# A minibinder for a Pedobacter receiver domain

The surface we are looking at is a patch of hydrophobic side chains bordered by acidic ones, formed by two helices and nearby loops. It belongs to our target, a response regulator receiver domain-containing protein from Pedobacter.

The target: MIAEKKTNKFRLSRILAVEDDKDLAEIIQEVFDQSGYQSLILRRSEDIIDQMFDFKPDLVLLDYLLPGINGGELCGQIKRHQAFSKIPVIIYSAYPKVLTSLGDYGCDLFLPKPFDLDELAKHIETLLLKKEHSTLLH

Our 67-residue starting binder: SFAREIAEVERKGDQPLSPWERIKYKYMVYSLLKMVAEWEELGGIDPALRREILAYYDRFKAFLNAQ

Every structure and binding outcome here is a prediction, with no experiment behind it.

The binder lays its second helix across the target's Leu24, Ile27, Val31, Phe115 and Leu117, reaching Asp21, Glu30 and Asp118 around the rim. We compare each variant with the working design, the best so far. Substituted residues always belong to the binder.

## Ile45→Thr + Arg59→Glu

Neither Ile45, in a loop, nor Arg59, in helix 3, steadily touches the target. Here's what the pair does: it lowers predicted affinity. The new residues make no steady contact either, but the binder shifts, losing packing such as Trp20's against the target's Gln34 while gaining contacts elsewhere. We cannot single out either substitution.

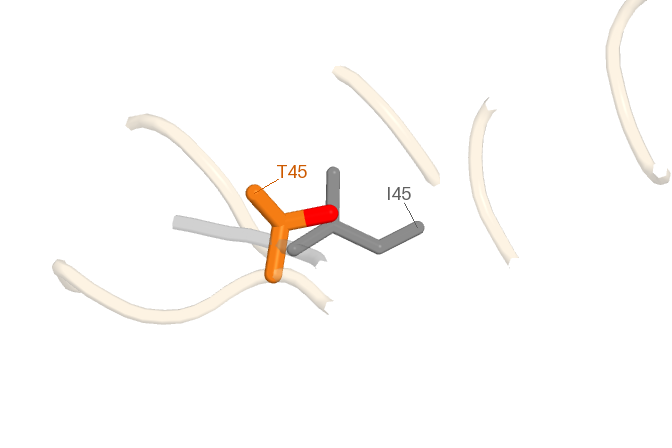
Ile45→Thr, with the old binder overlaid on the new pose; old side chains are gray, new ones orange and target residues blue, though none is near enough here. In every panel, a dashed line is a polar contact in that particular model; the description keeps to bonds found in a majority of the models.

## Glu8→Ile + Pro47→Glu

Glu8 in helix 1 and Pro47 in helix 3 both lack steady target contacts. This variant is predicted to bind about as tightly as the working design, so we set it aside. Their replacements also stay off the target.

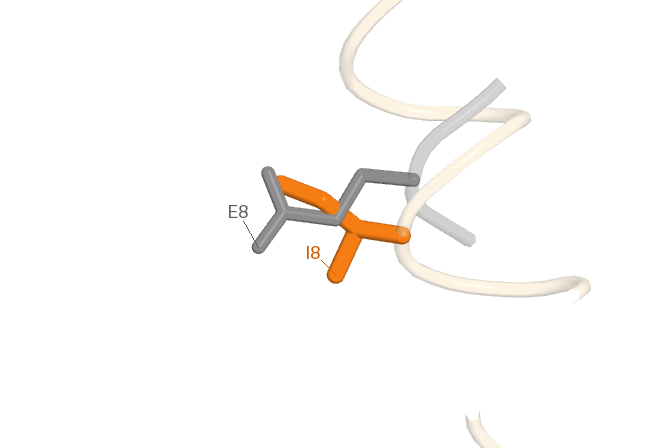
Glu8→Ile, with no target residue close enough to draw.

## Tyr27→Val + Lys34→Gln

On helix 2, Tyr27 rests against the target's Leu24, Ile27, Phe115 and Leu117, and hydrogen-bonds to the Phe115 backbone. Lys34 pairs with the target's Asp21. Our model suggests that these substitutions severely hinder recognition. It cannot place the binder reliably. Valine probably leaves the hydrophobic patch underfilled, while glutamine gives up the charge pair.

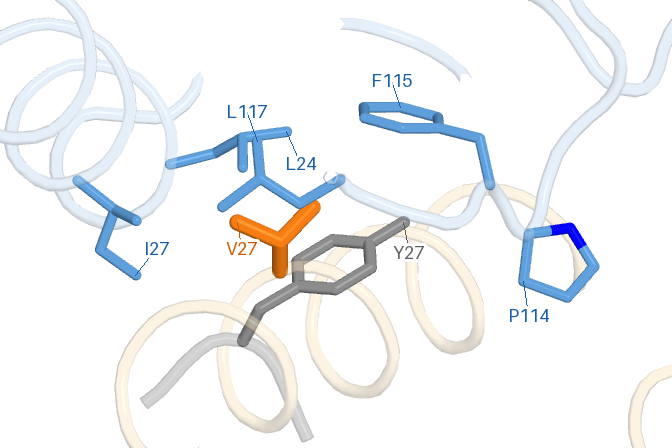
Tyr27→Val beside the target's Leu24, Ile27, Pro114, Phe115 and Leu117.

## Trp20→Leu + Ile23→Gln

Early in helix 2, Trp20 covers the target's Val31, Gln34, Leu117, Asp118 and Ala121, hydrogen-bonding to Asp118. Ile23 meets the target's Glu30, Val31 and Gln34. The computed verdict is strongly detrimental. No convincing arrangement emerges, plausibly because leucine lacks the indole's breadth and hydrogen-bond donor, and glutamine makes a nonpolar contact polar.

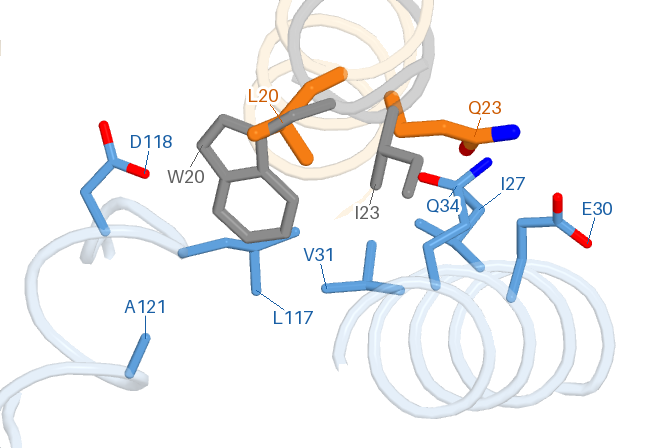
Trp20→Leu + Ile23→Gln, with target residues including Val31, Gln34, Leu117 and Asp118.

## Ser31→Asp + Lys34→Ala

Ser31, on helix 2, just grazes the target's Pro114, while Lys34 holds its salt bridge to Asp21. We expect this pair to weaken binding greatly. The binder's position becomes uncertain. Removing a positive charge and adding a negative one probably suits this acidic surface poorly.

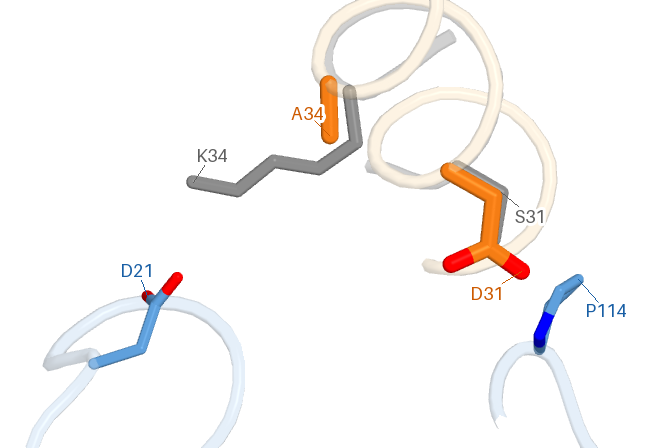
Ser31→Asp + Lys34→Ala, overlaid on the earlier design's pose, with the target's Asp21 and Pro114.

## Ala3→Asp + Asp14→Gln

Both positions lie in helix 1, without steady target contacts. The modelled grip tightens, and this becomes the working design. Neither replacement engages the target, but the binder's Tyr56 now leans on the target's Pro114. Any effect is presumably indirect.

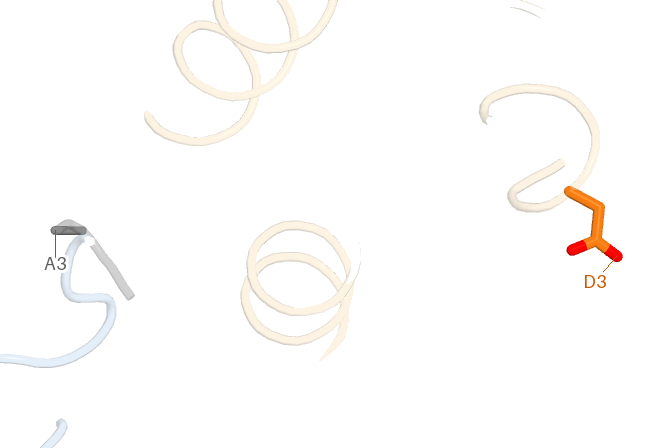
Ala3→Asp, with the old binder overlaid on the new pose and no target residue near enough to show.

## Pro19→Ile + Tyr27→Ile

Pro19, early in helix 2, brushes the target's Gln34. Tyr27 covers the hydrophobic patch, here including Pro114. The effect is a sharp fall in predicted affinity. Position 19 loses touch, and the isoleucine at 27 keeps the target's Ile27, Phe115 and Leu117 but loses Leu24, Pro114 and the backbone hydrogen bond. The binder shifts, breaking Trp20's hydrogen bond too. Hydrophobicity alone seems insufficient at position 27.

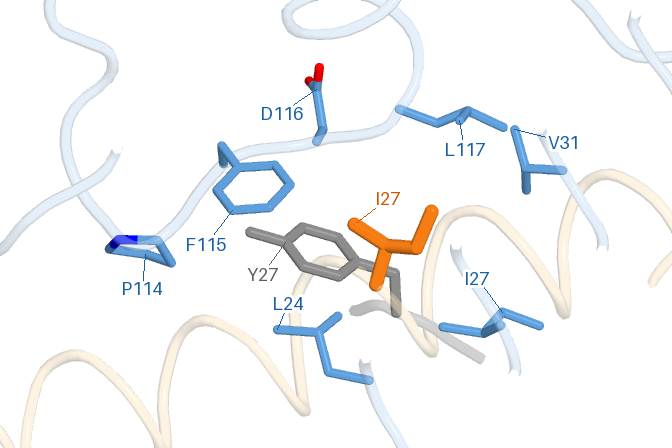
Tyr27→Ile, with target residues including Leu24, Ile27, Phe115 and Leu117.

## Pro19→Ser + Ile23→Arg

Pro19 is only lightly against the target's Gln34, while Ile23 is part of the packed interface. This variant is predicted to bind far less tightly. We get no dependable structure. Arginine might seem a partner for the target's Glu30, but may fit poorly beside Val31; losing proline could also disturb the helix's start.

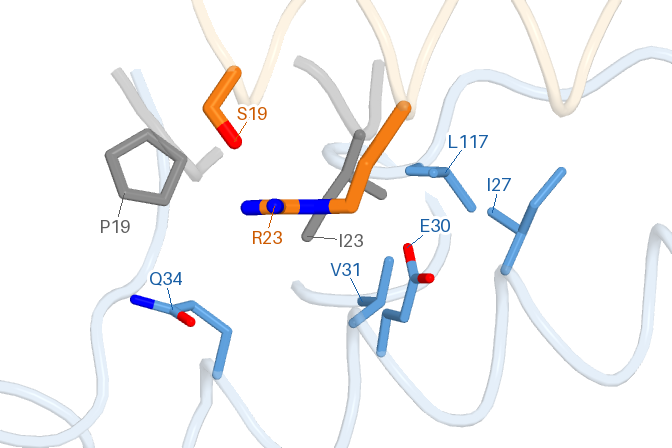
Pro19→Ser + Ile23→Arg, with the target's Ile27, Glu30, Val31, Gln34 and Leu117.

## Glu8→Ile + Glu21→Gly

Neither glutamate, in helix 1 or helix 2, steadily contacts the target. Our model suggests that the pair enhances recognition, so we carry both forward. The new residues stay off the target, but the binder's Arg59 now pairs with the target's Asp116. Shedding two negative charges may ease the approach to an acidic surface.

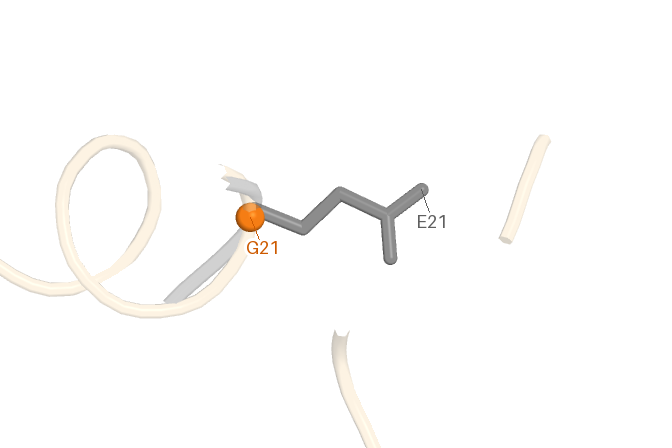
Glu21→Gly, with no target residue within drawing range.

## Pro47→Glu + Lys61→Met

These helix 3 residues have no steady target partners. The computed verdict is inconsequential, and we keep the working design. The replacements find no partners either. Arg59's bridge to the target's Asp116 disappears, suggesting that it contributes little.

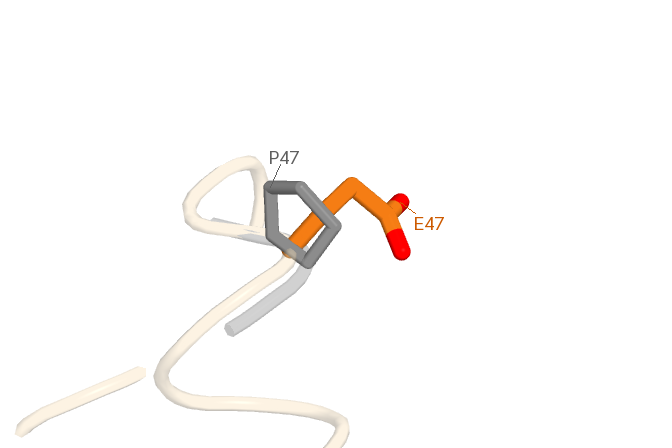
Pro47→Glu, too far from the target for any of its residues to appear.

## Ala37→Arg + Lys61→Met

Ala37 in helix 2, like Lys61, sits off the interface. We expect this pair to weaken binding. Neither new side chain engages the target, but the binder shifts, Met35 leaves the target's Pro114, and Arg59's bridge goes. The contacts don't explain the shift.

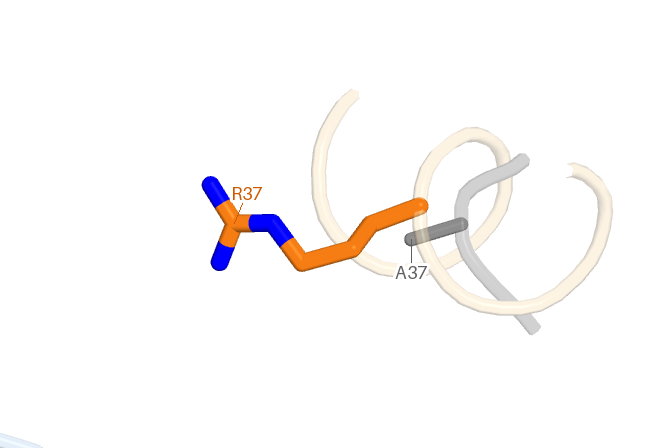
Ala37→Arg, with no target residue nearby to draw.

## Lys26→Met + Tyr56→Met

Lys26, on helix 2, lies against the target's Ile27 and pairs with Glu30. Tyr56, on helix 3, touches the target's Pro114. The modelled grip loosens dramatically. Met26 keeps the packing but cannot form the salt bridge, and Met56 loses Pro114, as does Met35. Both the missing charge and the missing ring could matter.

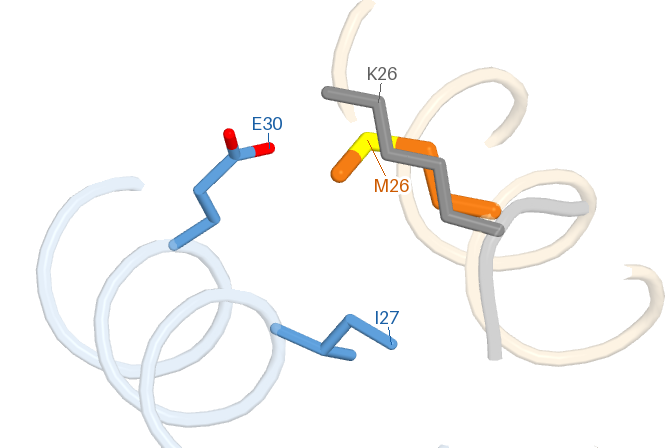
Lys26→Met beside the target's Ile27 and Glu30.

## Ala37→Arg + Pro47→Glu

Neither original residue holds a steady target contact. This pairing leaves predicted affinity about unchanged, and we do not adopt it. The new residues stay clear, and Arg59's bridge again vanishes at little apparent cost. Arg37's effect seems to depend on its companion substitution.

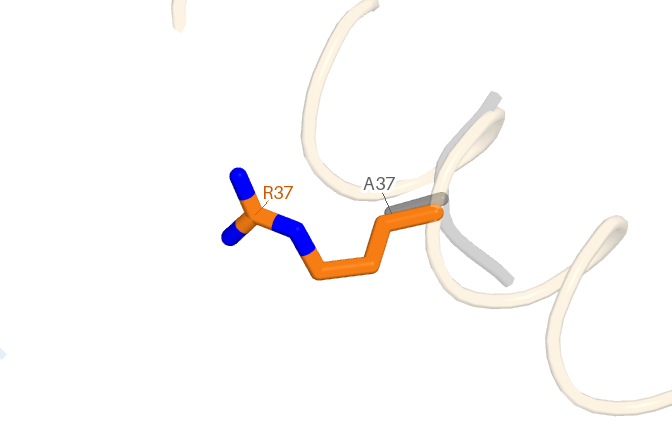
Ala37→Arg, without any target residue close enough to show.

## Lys26→Arg + Tyr27→Phe

Lys26 bridges to the target's Glu30, and Tyr27 hydrogen-bonds to the Phe115 backbone. This variant is predicted to bind much less tightly. Arginine keeps the bridge, and phenylalanine keeps the packing, adding the target's Ile28. But the hydrogen bond is gone, the binder shifts, and Tyr30 loses the target's Asp21. The hydroxyl may hold the helix in register, although arginine could share responsibility.

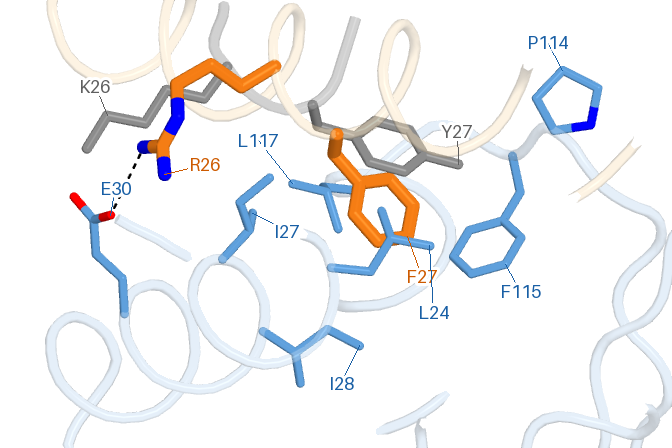
Lys26→Arg + Tyr27→Phe, with target residues including Leu24, Ile28, Glu30 and Phe115.

## Pro47→Glu + Arg59→Glu

Pro47 is off the interface, while Arg59 pairs with the target's Asp116. Our model suggests that these substitutions enhance recognition, giving a new working design. Glu47 makes no steady contact, and Glu59 puts a like charge near Asp116, so the contacts don't explain the gain. Both appeared earlier in other pairs without a predicted benefit, so context seems to matter.

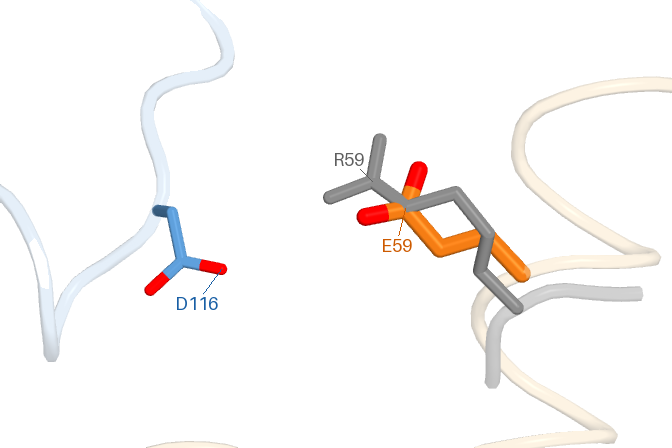
Arg59→Glu beside the target's Asp116.

## Lys26→Glu + Tyr27→Met

Lys26 packs against the target's Ile27 and Glu30, pairing with the latter, and Tyr27 covers the hydrophobic patch. The computed verdict is severely detrimental. The model settles on no trustworthy placement. Glutamate probably repels Glu30, while methionine offers neither ring nor hydroxyl.

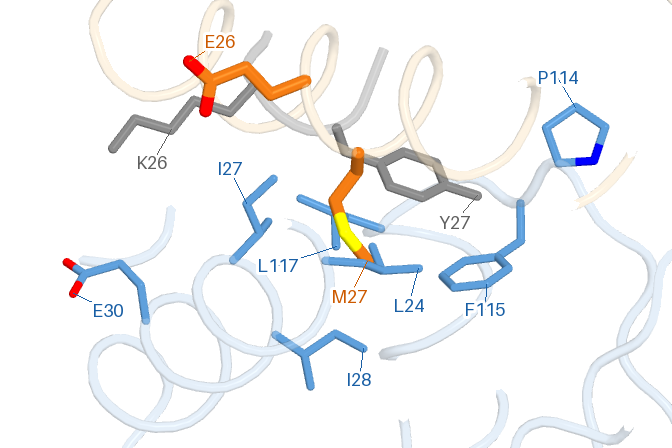
Lys26→Glu + Tyr27→Met, with target residues including Leu24, Ile27, Glu30 and Phe115.

## Ile23→Val + Lys24→Ile

Ile23 touches the target's Glu30 and Gln34. Its neighbour Lys24 lies along the target's Leu117 and Asp118, forming a salt bridge with Asp118. We expect this pair to weaken binding greatly. Valine retains only Glu30, and isoleucine merely skims Leu117 and Asp118. New backbone hydrogen bonds from Pro19 and Trp20 to Gln34 apparently cannot offset the lost reach and charge.

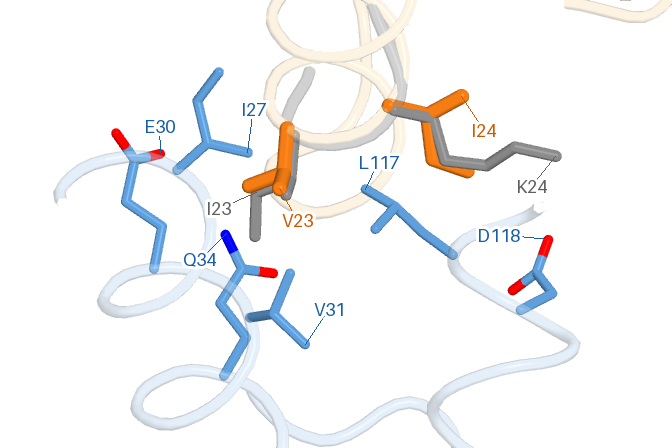
Ile23→Val + Lys24→Ile, with target residues including Glu30, Gln34, Leu117 and Asp118.

## What the predictions favor

The best design carries Ala3→Asp + Glu8→Ile + Asp14→Gln + Glu21→Gly + Pro47→Glu + Arg59→Glu. It is predicted to bind far better than the start, with a confidently modelled interface.

Its sequence: SFDREIAIVERKGQQPLSPWGRIKYKYMVYSLLKMVAEWEELGGIDEALRREILAYYDEFKAFLNAQ

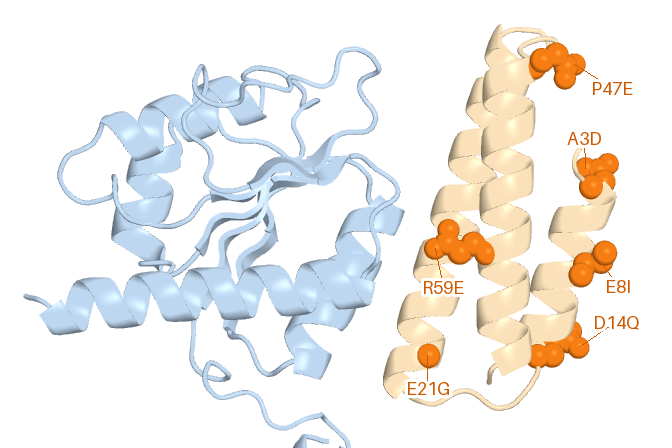
The final complex, with the target pale blue, the binder pale orange and side chains that differ from the start as orange spheres.

Every predicted gain comes from substitutions outside the main contact face. Because they come in pairs, none earns individual credit.

On that face, the predictions favor large aromatics that also donate hydrogen bonds: Trp20 over the target's Val31 and Leu117, bonding to Asp118, and Tyr27 on the hydrophobic patch, bonding to the Phe115 backbone. Between them, they favor a nonpolar side chain of isoleucine's size at 23. Around the rim, they favor lysines at 24, 26 and 34, facing the target's Asp118, Glu30 and Asp21 respectively. Tyr30, never substituted, also bonds to Asp21, and Tyr56 adds packing against Pro114.

The predictions argue against shrinking those aromatic anchors, dropping Tyr27's hydroxyl, making position 23 polar, or neutralizing or reversing those lysines. They favor preserving this face of helix 2 and exploring the rest of the binder.